# Substitutions in a minibinder against GldH

The target is the gliding motility lipoprotein GldH from Porphyromonas sp.

Target sequence: MTFLSACQFLGSSATSWTMIEVDAQTFAQGKKISELILVEQGHRSYKIDLLVLHNNDTEQMSAKLDLAVESIQGKEIYHTTVPIVFAEKPGLWQKFGLVSHEVNVRLANPIYIDNPGLYRFSFAQSKAKGIQGITLIGFKLQE

Starting binder sequence: MTIAERLRELLERAFEAAGLEYRVGSGRVKQHSRPGSTENRRNALIARNILELLPPDSPDAEEVRAILAEVEQ

A model of the two together, with the target as the first chain:
Amino acid sequence: MTFLSACQFLGSSATSWTMIEVDAQTFAQGKKISELILVEQGHRSYKIDLLVLHNNDTEQMSAKLDLAVESIQGKEIYHTTVPIVFAEKPGLWQKFGLVSHEVNVRLANPIYIDNPGLYRFSFAQSKAKGIQGITLIGFKLQE
Amino acid sequence: MTIAERLRELLERAFEAAGLEYRVGSGRVKQHSRPGSTENRRNALIARNILELLPPDSPDAEEVRAILAEVEQ
Repeated sequence: MTFLSACQFLGSSATSWTMIEVDAQTFAQGKKISELILVEQGHRSYKIDLLVLHNNDTEQMSAKLDLAVESIQGKEIYHTTVPIVFAEKPGLWQKFGLVSHEVNVRLANPIYIDNPGLYRFSFAQSKAKGIQGITLIGFKLQE
Repeated sequence: MTIAERLRELLERAFEAAGLEYRVGSGRVKQHSRPGSTENRRNALIARNILELLPPDSPDAEEVRAILAEVEQ
């Protein structure tokens, strides 16, 4: 049981990441994807870490993602546009895997959560400027 | 059915009744957990948020209040 207990202890930190599987085609067309997050501690600012996976269909070296956060009643409490840089040169992303490539971003502005409760985190691309190949968006709130 | 599953169904009905979009990937409420958190405490927070969406006299609000009383024992 010692290995399982150690994995369960370390696995608690892994449950802080929220992962959303993304249909690359509809997301490129501007479909909004969302997740409800229970935030147990209010009166806190949280840093936001973002993880984006993309495949080889991605032709641009960068994209912009819109992130909005709303209370359960639909009040927007946070909105930002996140620049994502996939590569500084063509082909650089191939160093992270054969068919799937990872980008990590720490958002410049933290989110302030006053009341504990349920919040909707929503991601979208511009319909006019959406790029192909994004297959997963992950995020984590960190004090 | 567990308390968490009952709350999830009530949350889905509350969003539908309010005309709000709910659909999320796994269909589960995700959470930012911390040490010392308990399932009853988390369920109570979810229940209180569901009540904010529901008409206070609705049968679903009565069920959520019953769940809240159960988890706060």

All structures and binding effects here are model predictions, so experiments might show otherwise.

## Tyr22→Trp + Gln31→Val

Q: Does Tyr22→Trp + Gln31→Val in the starting binder sacrifice predicted binding strength?

A: No, predicted strength improves, and this variant becomes the template, the best design so far and the basis for further substitutions. Loop residue 22 still rests on the target's Leu36. On the binder's strand, Val31 keeps the contact with target Leu38 and adds Gly11. Valine's preference for strands may help, but neither substitution is tested alone.

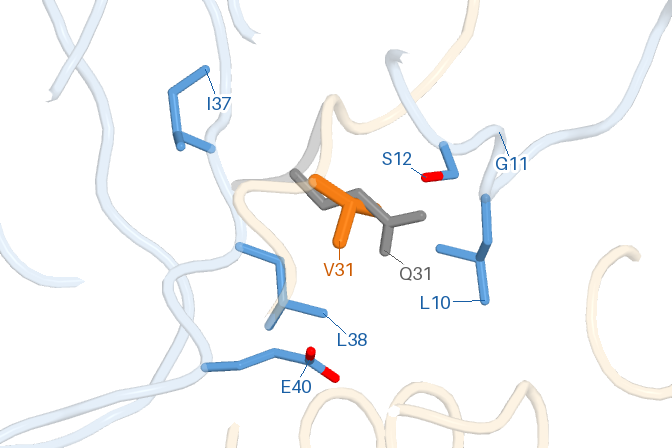
Gln31→Val near target Gly11 and Leu38, with the old side chain gray, the new one orange and target residues blue. These views use one predicted model apiece and draw its polar contacts as dashes; the description keeps to bonds found in a majority of the models.

## Leu11→Gln + Asn49→Arg

Q: Is Leu11→Gln + Asn49→Arg likely to hurt the interaction?

A: Yes, it likely hurts badly, and no reliable bound structure emerges. In the template, Leu11 in the first helix and Asn49 in the second both touch target Leu118, and Asn49 hydrogen-bonds to its backbone. Polar glutamine or long, charged arginine may suit this greasy spot poorly.

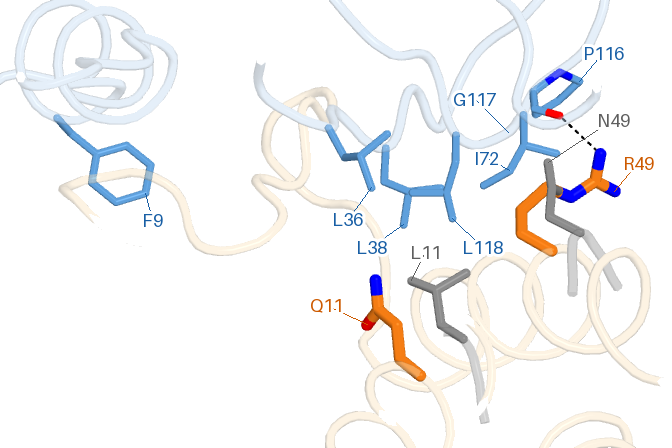
Leu11→Gln + Asn49→Arg near target Ile72, Gly117 and Leu118.

## Leu20→Ile

Q: If we make Leu20→Ile, do we lose predicted affinity?

A: No, it is roughly kept, and the template stays. Either side chain in this loop only grazes the target's Ile72 and Arg120, so its branching probably matters little.

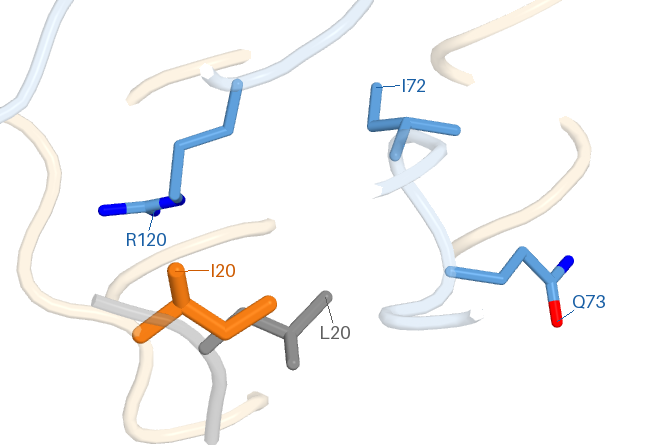
Leu20→Ile beside target Ile72, Gln73 and Arg120.

## Glu21→Asp + Val29→Ile

Q: True or false: Glu21→Asp + Val29→Ile is predicted to outperform the template.

A: True, and it becomes the new template. Both positions lie in loops. Asp21 retains the backbone hydrogen bond to target Arg120. Residue 29 gives up target Phe9 and Leu10, keeps Leu36 and reaches Leu118. The larger isoleucine may suit these leucines, though its share of the gain is unknown.

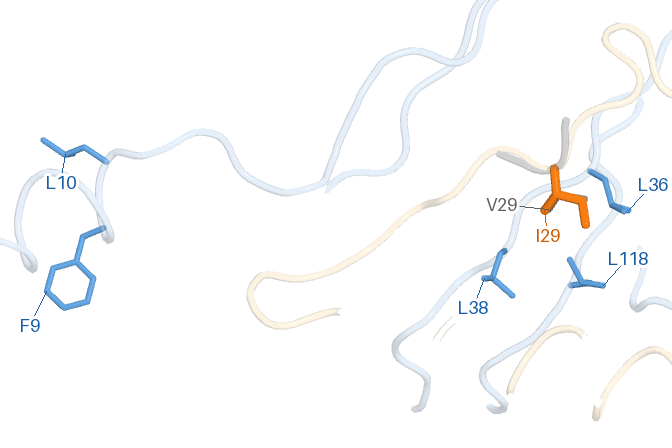
Val29→Ile among target Phe9, Leu10, Leu36 and Leu118.

## Arg42→Tyr + Leu45→Phe

Q: Is Arg42→Tyr + Leu45→Phe expected to keep, gain or lose binding?

A: It is expected to lose heavily, with no dependable placement on the target. From the template's second helix, Arg42 lies against target Leu38 and Glu40, and Leu45 against Leu38, Pro116 and Gly117. Rigid aromatic rings may crowd this surface.

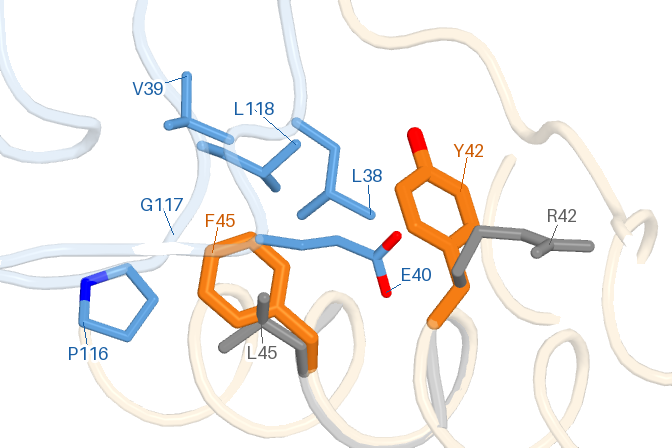
Arg42→Tyr + Leu45→Phe, laid onto the template's pose, near target Leu38, Glu40 and Pro116.

## Glu52→Leu

Q: Does Glu52→Leu sacrifice modelled binding strength?

A: No, modelled strength improves, making this the template. In the second helix, residue 52 trades a hydrogen bond to target Gln73 for packing against it. The binder's Trp22 also gains contact with target Glu70, Ile72 and Arg120. Nonpolar packing here seems worth more than the acid's hydrogen bond.

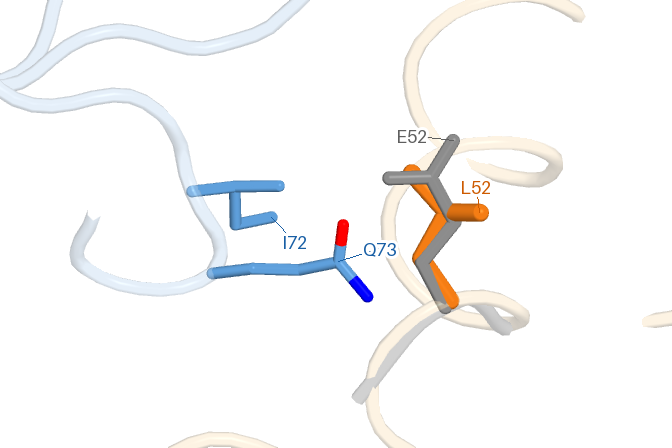
Glu52→Leu beside target Ile72 and Gln73.

## Arg42→Asn + Leu52→Phe

Q: Is Arg42→Asn + Leu52→Phe likely to hurt the interaction?

A: Yes, the predicted loss is large. Phe52 still meets target Gln73, but the short Asn42 touches only Leu38. Target Glu40 loses its contacts with binder residues 34, 42 and 45. That suggests arginine's reach matters, although phenylalanine may share the blame.

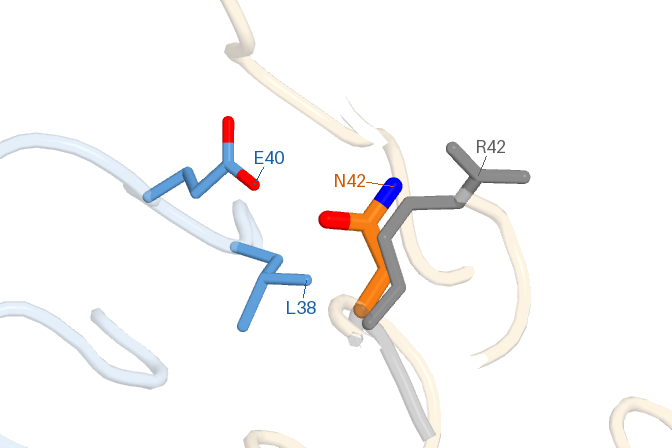
Arg42→Asn near target Leu38 and Glu40.

## Lys30→Trp + Asn49→Gln

Q: If we make Lys30→Trp + Asn49→Gln, does computed affinity fall?

A: No, it holds about level, so the template stays. On the strand, Trp30 keeps lysine's contacts with target Glu35 and Ile37, adds Thr18, and hydrogen-bonds to Glu35. Gln49 preserves asparagine's bond to the backbone of target Leu118, which may be why another amide is tolerated.

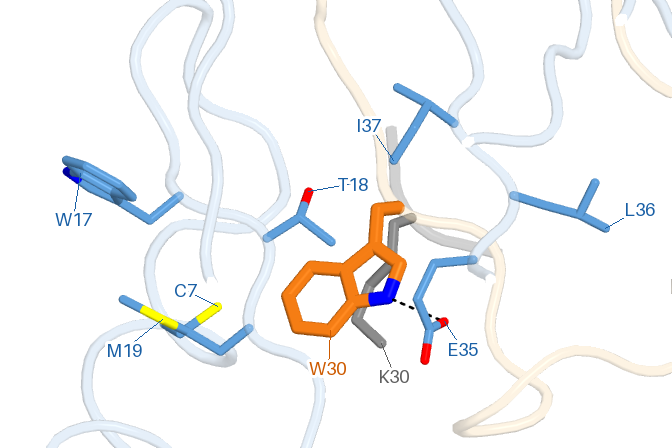
Lys30→Trp near target Thr18, Glu35 and Ile37.

## Lys30→Phe

Q: True or false: Lys30→Phe would outperform the template in predicted binding.

A: False, the two roughly tie, and the template stays. Phe30 also adds target Thr18, and pairs with the backbone of Leu36 as well as Leu38. Backbone pairing probably matters more here than the side chain.

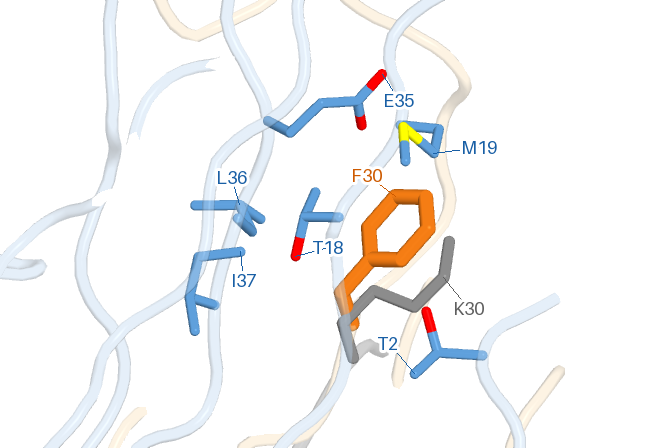
Lys30→Phe near target Thr18, Glu35, Leu36 and Ile37.

## Leu20→Arg + Arg34→Ala

Q: Is Leu20→Arg + Arg34→Ala expected to keep, gain or lose binding?

A: It is likely to keep it, leaving the template unchanged. Arg20 forms a salt bridge with target Glu70 but sits near the positive Arg120, while the binder's Trp22 loses several contacts. These effects may cancel. In its loop, Ala34 retains arginine's contacts with target Glu40 and Gln41, so the long side chain seems dispensable.

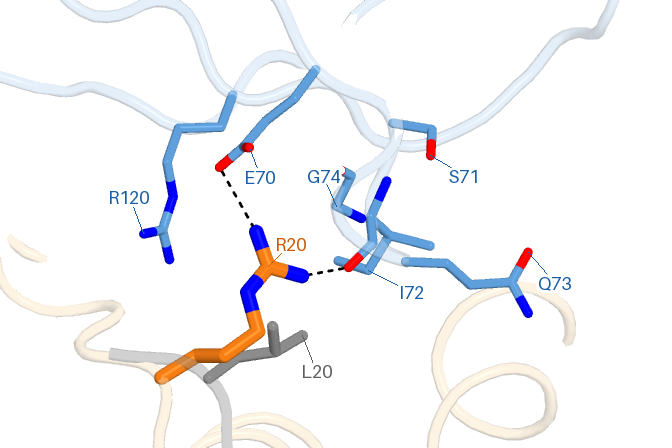
Leu20→Arg near target Glu70, Ile72 and Arg120.

## Trp22→Glu + Asn49→Phe

Q: Does Trp22→Glu + Asn49→Phe sacrifice predicted binding strength?

A: Yes, severely, and no convincing complex appears. Glutamate brings negative charge where tryptophan lay against target Leu36, Ile72 and the acidic Glu70. Phenylalanine's ring cannot replace the hydrogen bond to target Leu118. Either could be responsible.

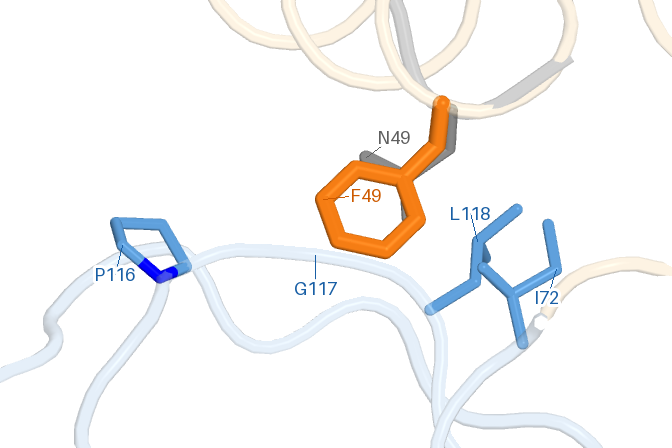
Asn49→Phe, laid onto the template's pose, near target Ile72, Gly117 and Leu118.

## Arg41→Asp

Q: Is Arg41→Asp likely to hurt the interaction?

A: No, it probably stays about the same, and the template is kept. This position in the second helix hardly reaches target Glu40 with either residue, which may explain why reversing its charge matters so little.

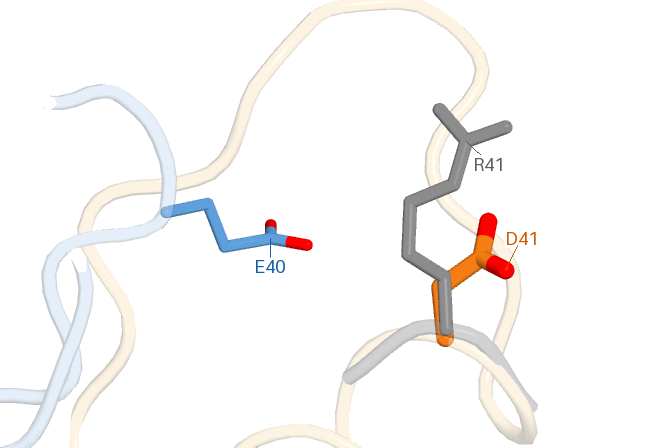
Arg41→Asp near target Glu40.

## Trp22→Ser + His32→Phe

Q: If we make Trp22→Ser + His32→Phe, do we lose predicted affinity?

A: No, it is about the same, and the template stays. Ser22 has no lasting hold on the target. On the strand, Phe32 keeps histidine's backbone pairing and its contacts with target Tyr46 and Leu141, adding Ala14 and Val39. That packing may offset the loss, or tryptophan may contribute less than its contacts suggest.

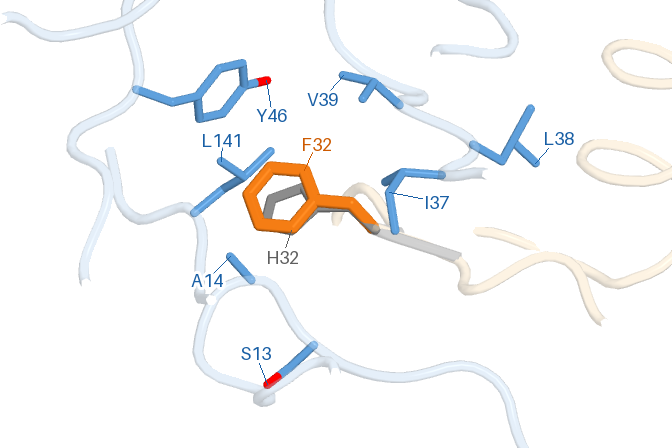
His32→Phe among target Ala14, Val39, Tyr46 and Leu141.

## Leu45→Phe

Q: True or false: Leu45→Phe alone is predicted to outperform the template.

A: False, it falls far short in the prediction. Phe45 still touches target Leu38 and Pro116 but loses Glu40 and Gly117. The ring apparently fits worse than leucine, which could be enough to explain the earlier loss with Arg42→Tyr + Leu45→Phe.

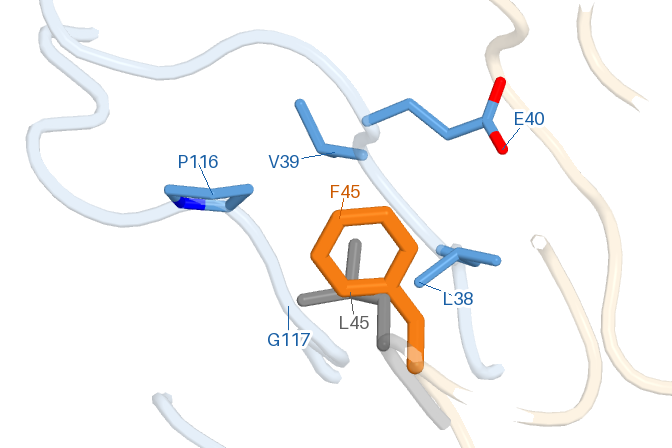
Leu45→Phe near target Leu38, Glu40, Pro116 and Gly117.

## Arg34→Glu + Arg42→Glu

Q: Is Arg34→Glu + Arg42→Glu expected to keep, gain or lose binding?

A: It is likely to lose binding. Both residues stop packing against target Glu40. Glu42 now lies near that residue's like charge, and Glu34 near target Glu143. Repulsion is a plausible cause, since neutral alanine was tolerated at 34.

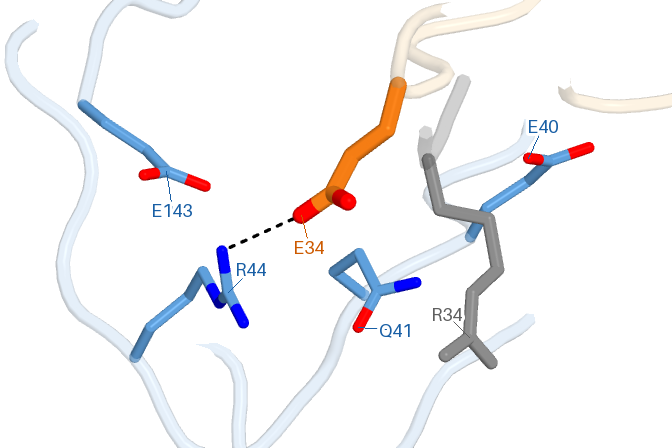
Arg34→Glu near target Glu40, Gln41 and Glu143.

## Leu11→Met + Val31→Ser

Q: Does Leu11→Met + Val31→Ser sacrifice computed binding strength?

A: No, it is more or less preserved, and the template stays. Methionine, nonpolar like leucine, still meets target Leu118. Ser31 loses target Glu40 but keeps Leu38, so valine does not appear essential.

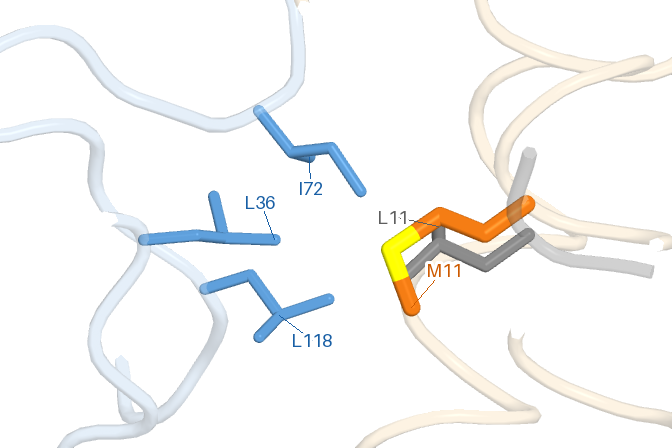
Leu11→Met near target Leu36, Ile72 and Leu118.

## Leu52→Asp

Q: Is Leu52→Asp likely to hurt the interaction?

A: Yes, it likely does. The short, charged aspartate only brushes target Gln73, where leucine packed against it. Both acids tried here fare worse than leucine, suggesting a preference for a nonpolar side chain.

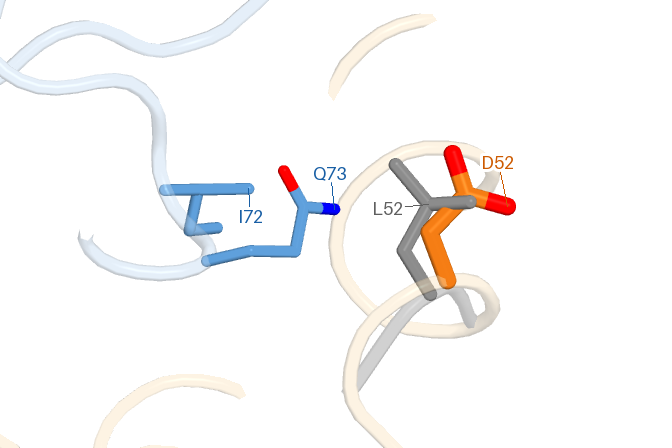
Leu52→Asp beside target Ile72 and Gln73.

## The final design

The best design carries Glu21→Asp + Tyr22→Trp + Val29→Ile + Gln31→Val + Glu52→Leu. It is predicted to bind far better than the starting binder, with a confidently modelled interface.

Final binder sequence: MTIAERLRELLERAFEAAGLDWRVGSGRIKVHSRPGSTENRRNALIARNILLLLPPDSPDAEEVRAILAEVEQ

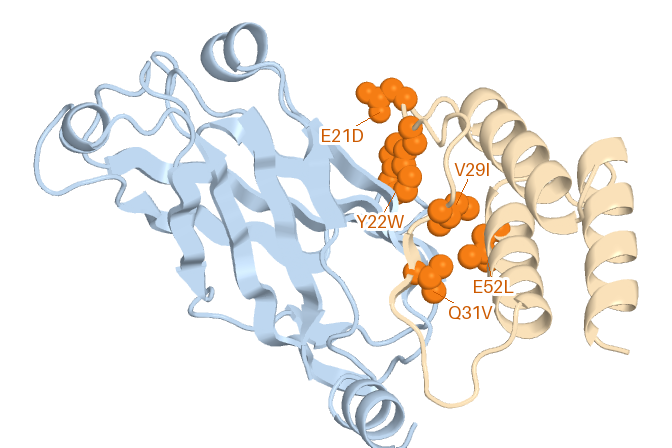
The final complex, with the target pale blue, the binder pale orange and side chains that differ from the start as orange spheres.

## What GldH wants from a binder

The predictions favor a binder strand, residues 30 to 32, that pairs with the target's backbone at Leu38 and Glu40. Its side chains can vary, with aromatic rings accepted at 30 and 32.

They also favor nonpolar cover for the target's Leu36, Leu38, Ile72 and Leu118, supplied by leucine or methionine at binder position 11, along with Phe15, Leu45, Ile46 and Leu53. The binder's Trp22 covers a broad patch but can be replaced, at least alongside Phe32. The clearest preferences, each tested alone, are leucine over phenylalanine at 45 and leucine over an acid at 52.

Among polar binder residues, the predictions favor an amide at 49 that bonds to the target's Leu118 backbone, and Arg42 beside target Glu40. Every replacement of Arg42 fares worse, though none is tested alone. Binder positions 20 and 41 are forgiving.

The main things to avoid are an aromatic ring at 45 and acids at 52. On weaker evidence from paired substitutions, the predictions also disfavor acids facing the target's Glu40, glutamine at 11, glutamate at 22, and arginine or phenylalanine at 49.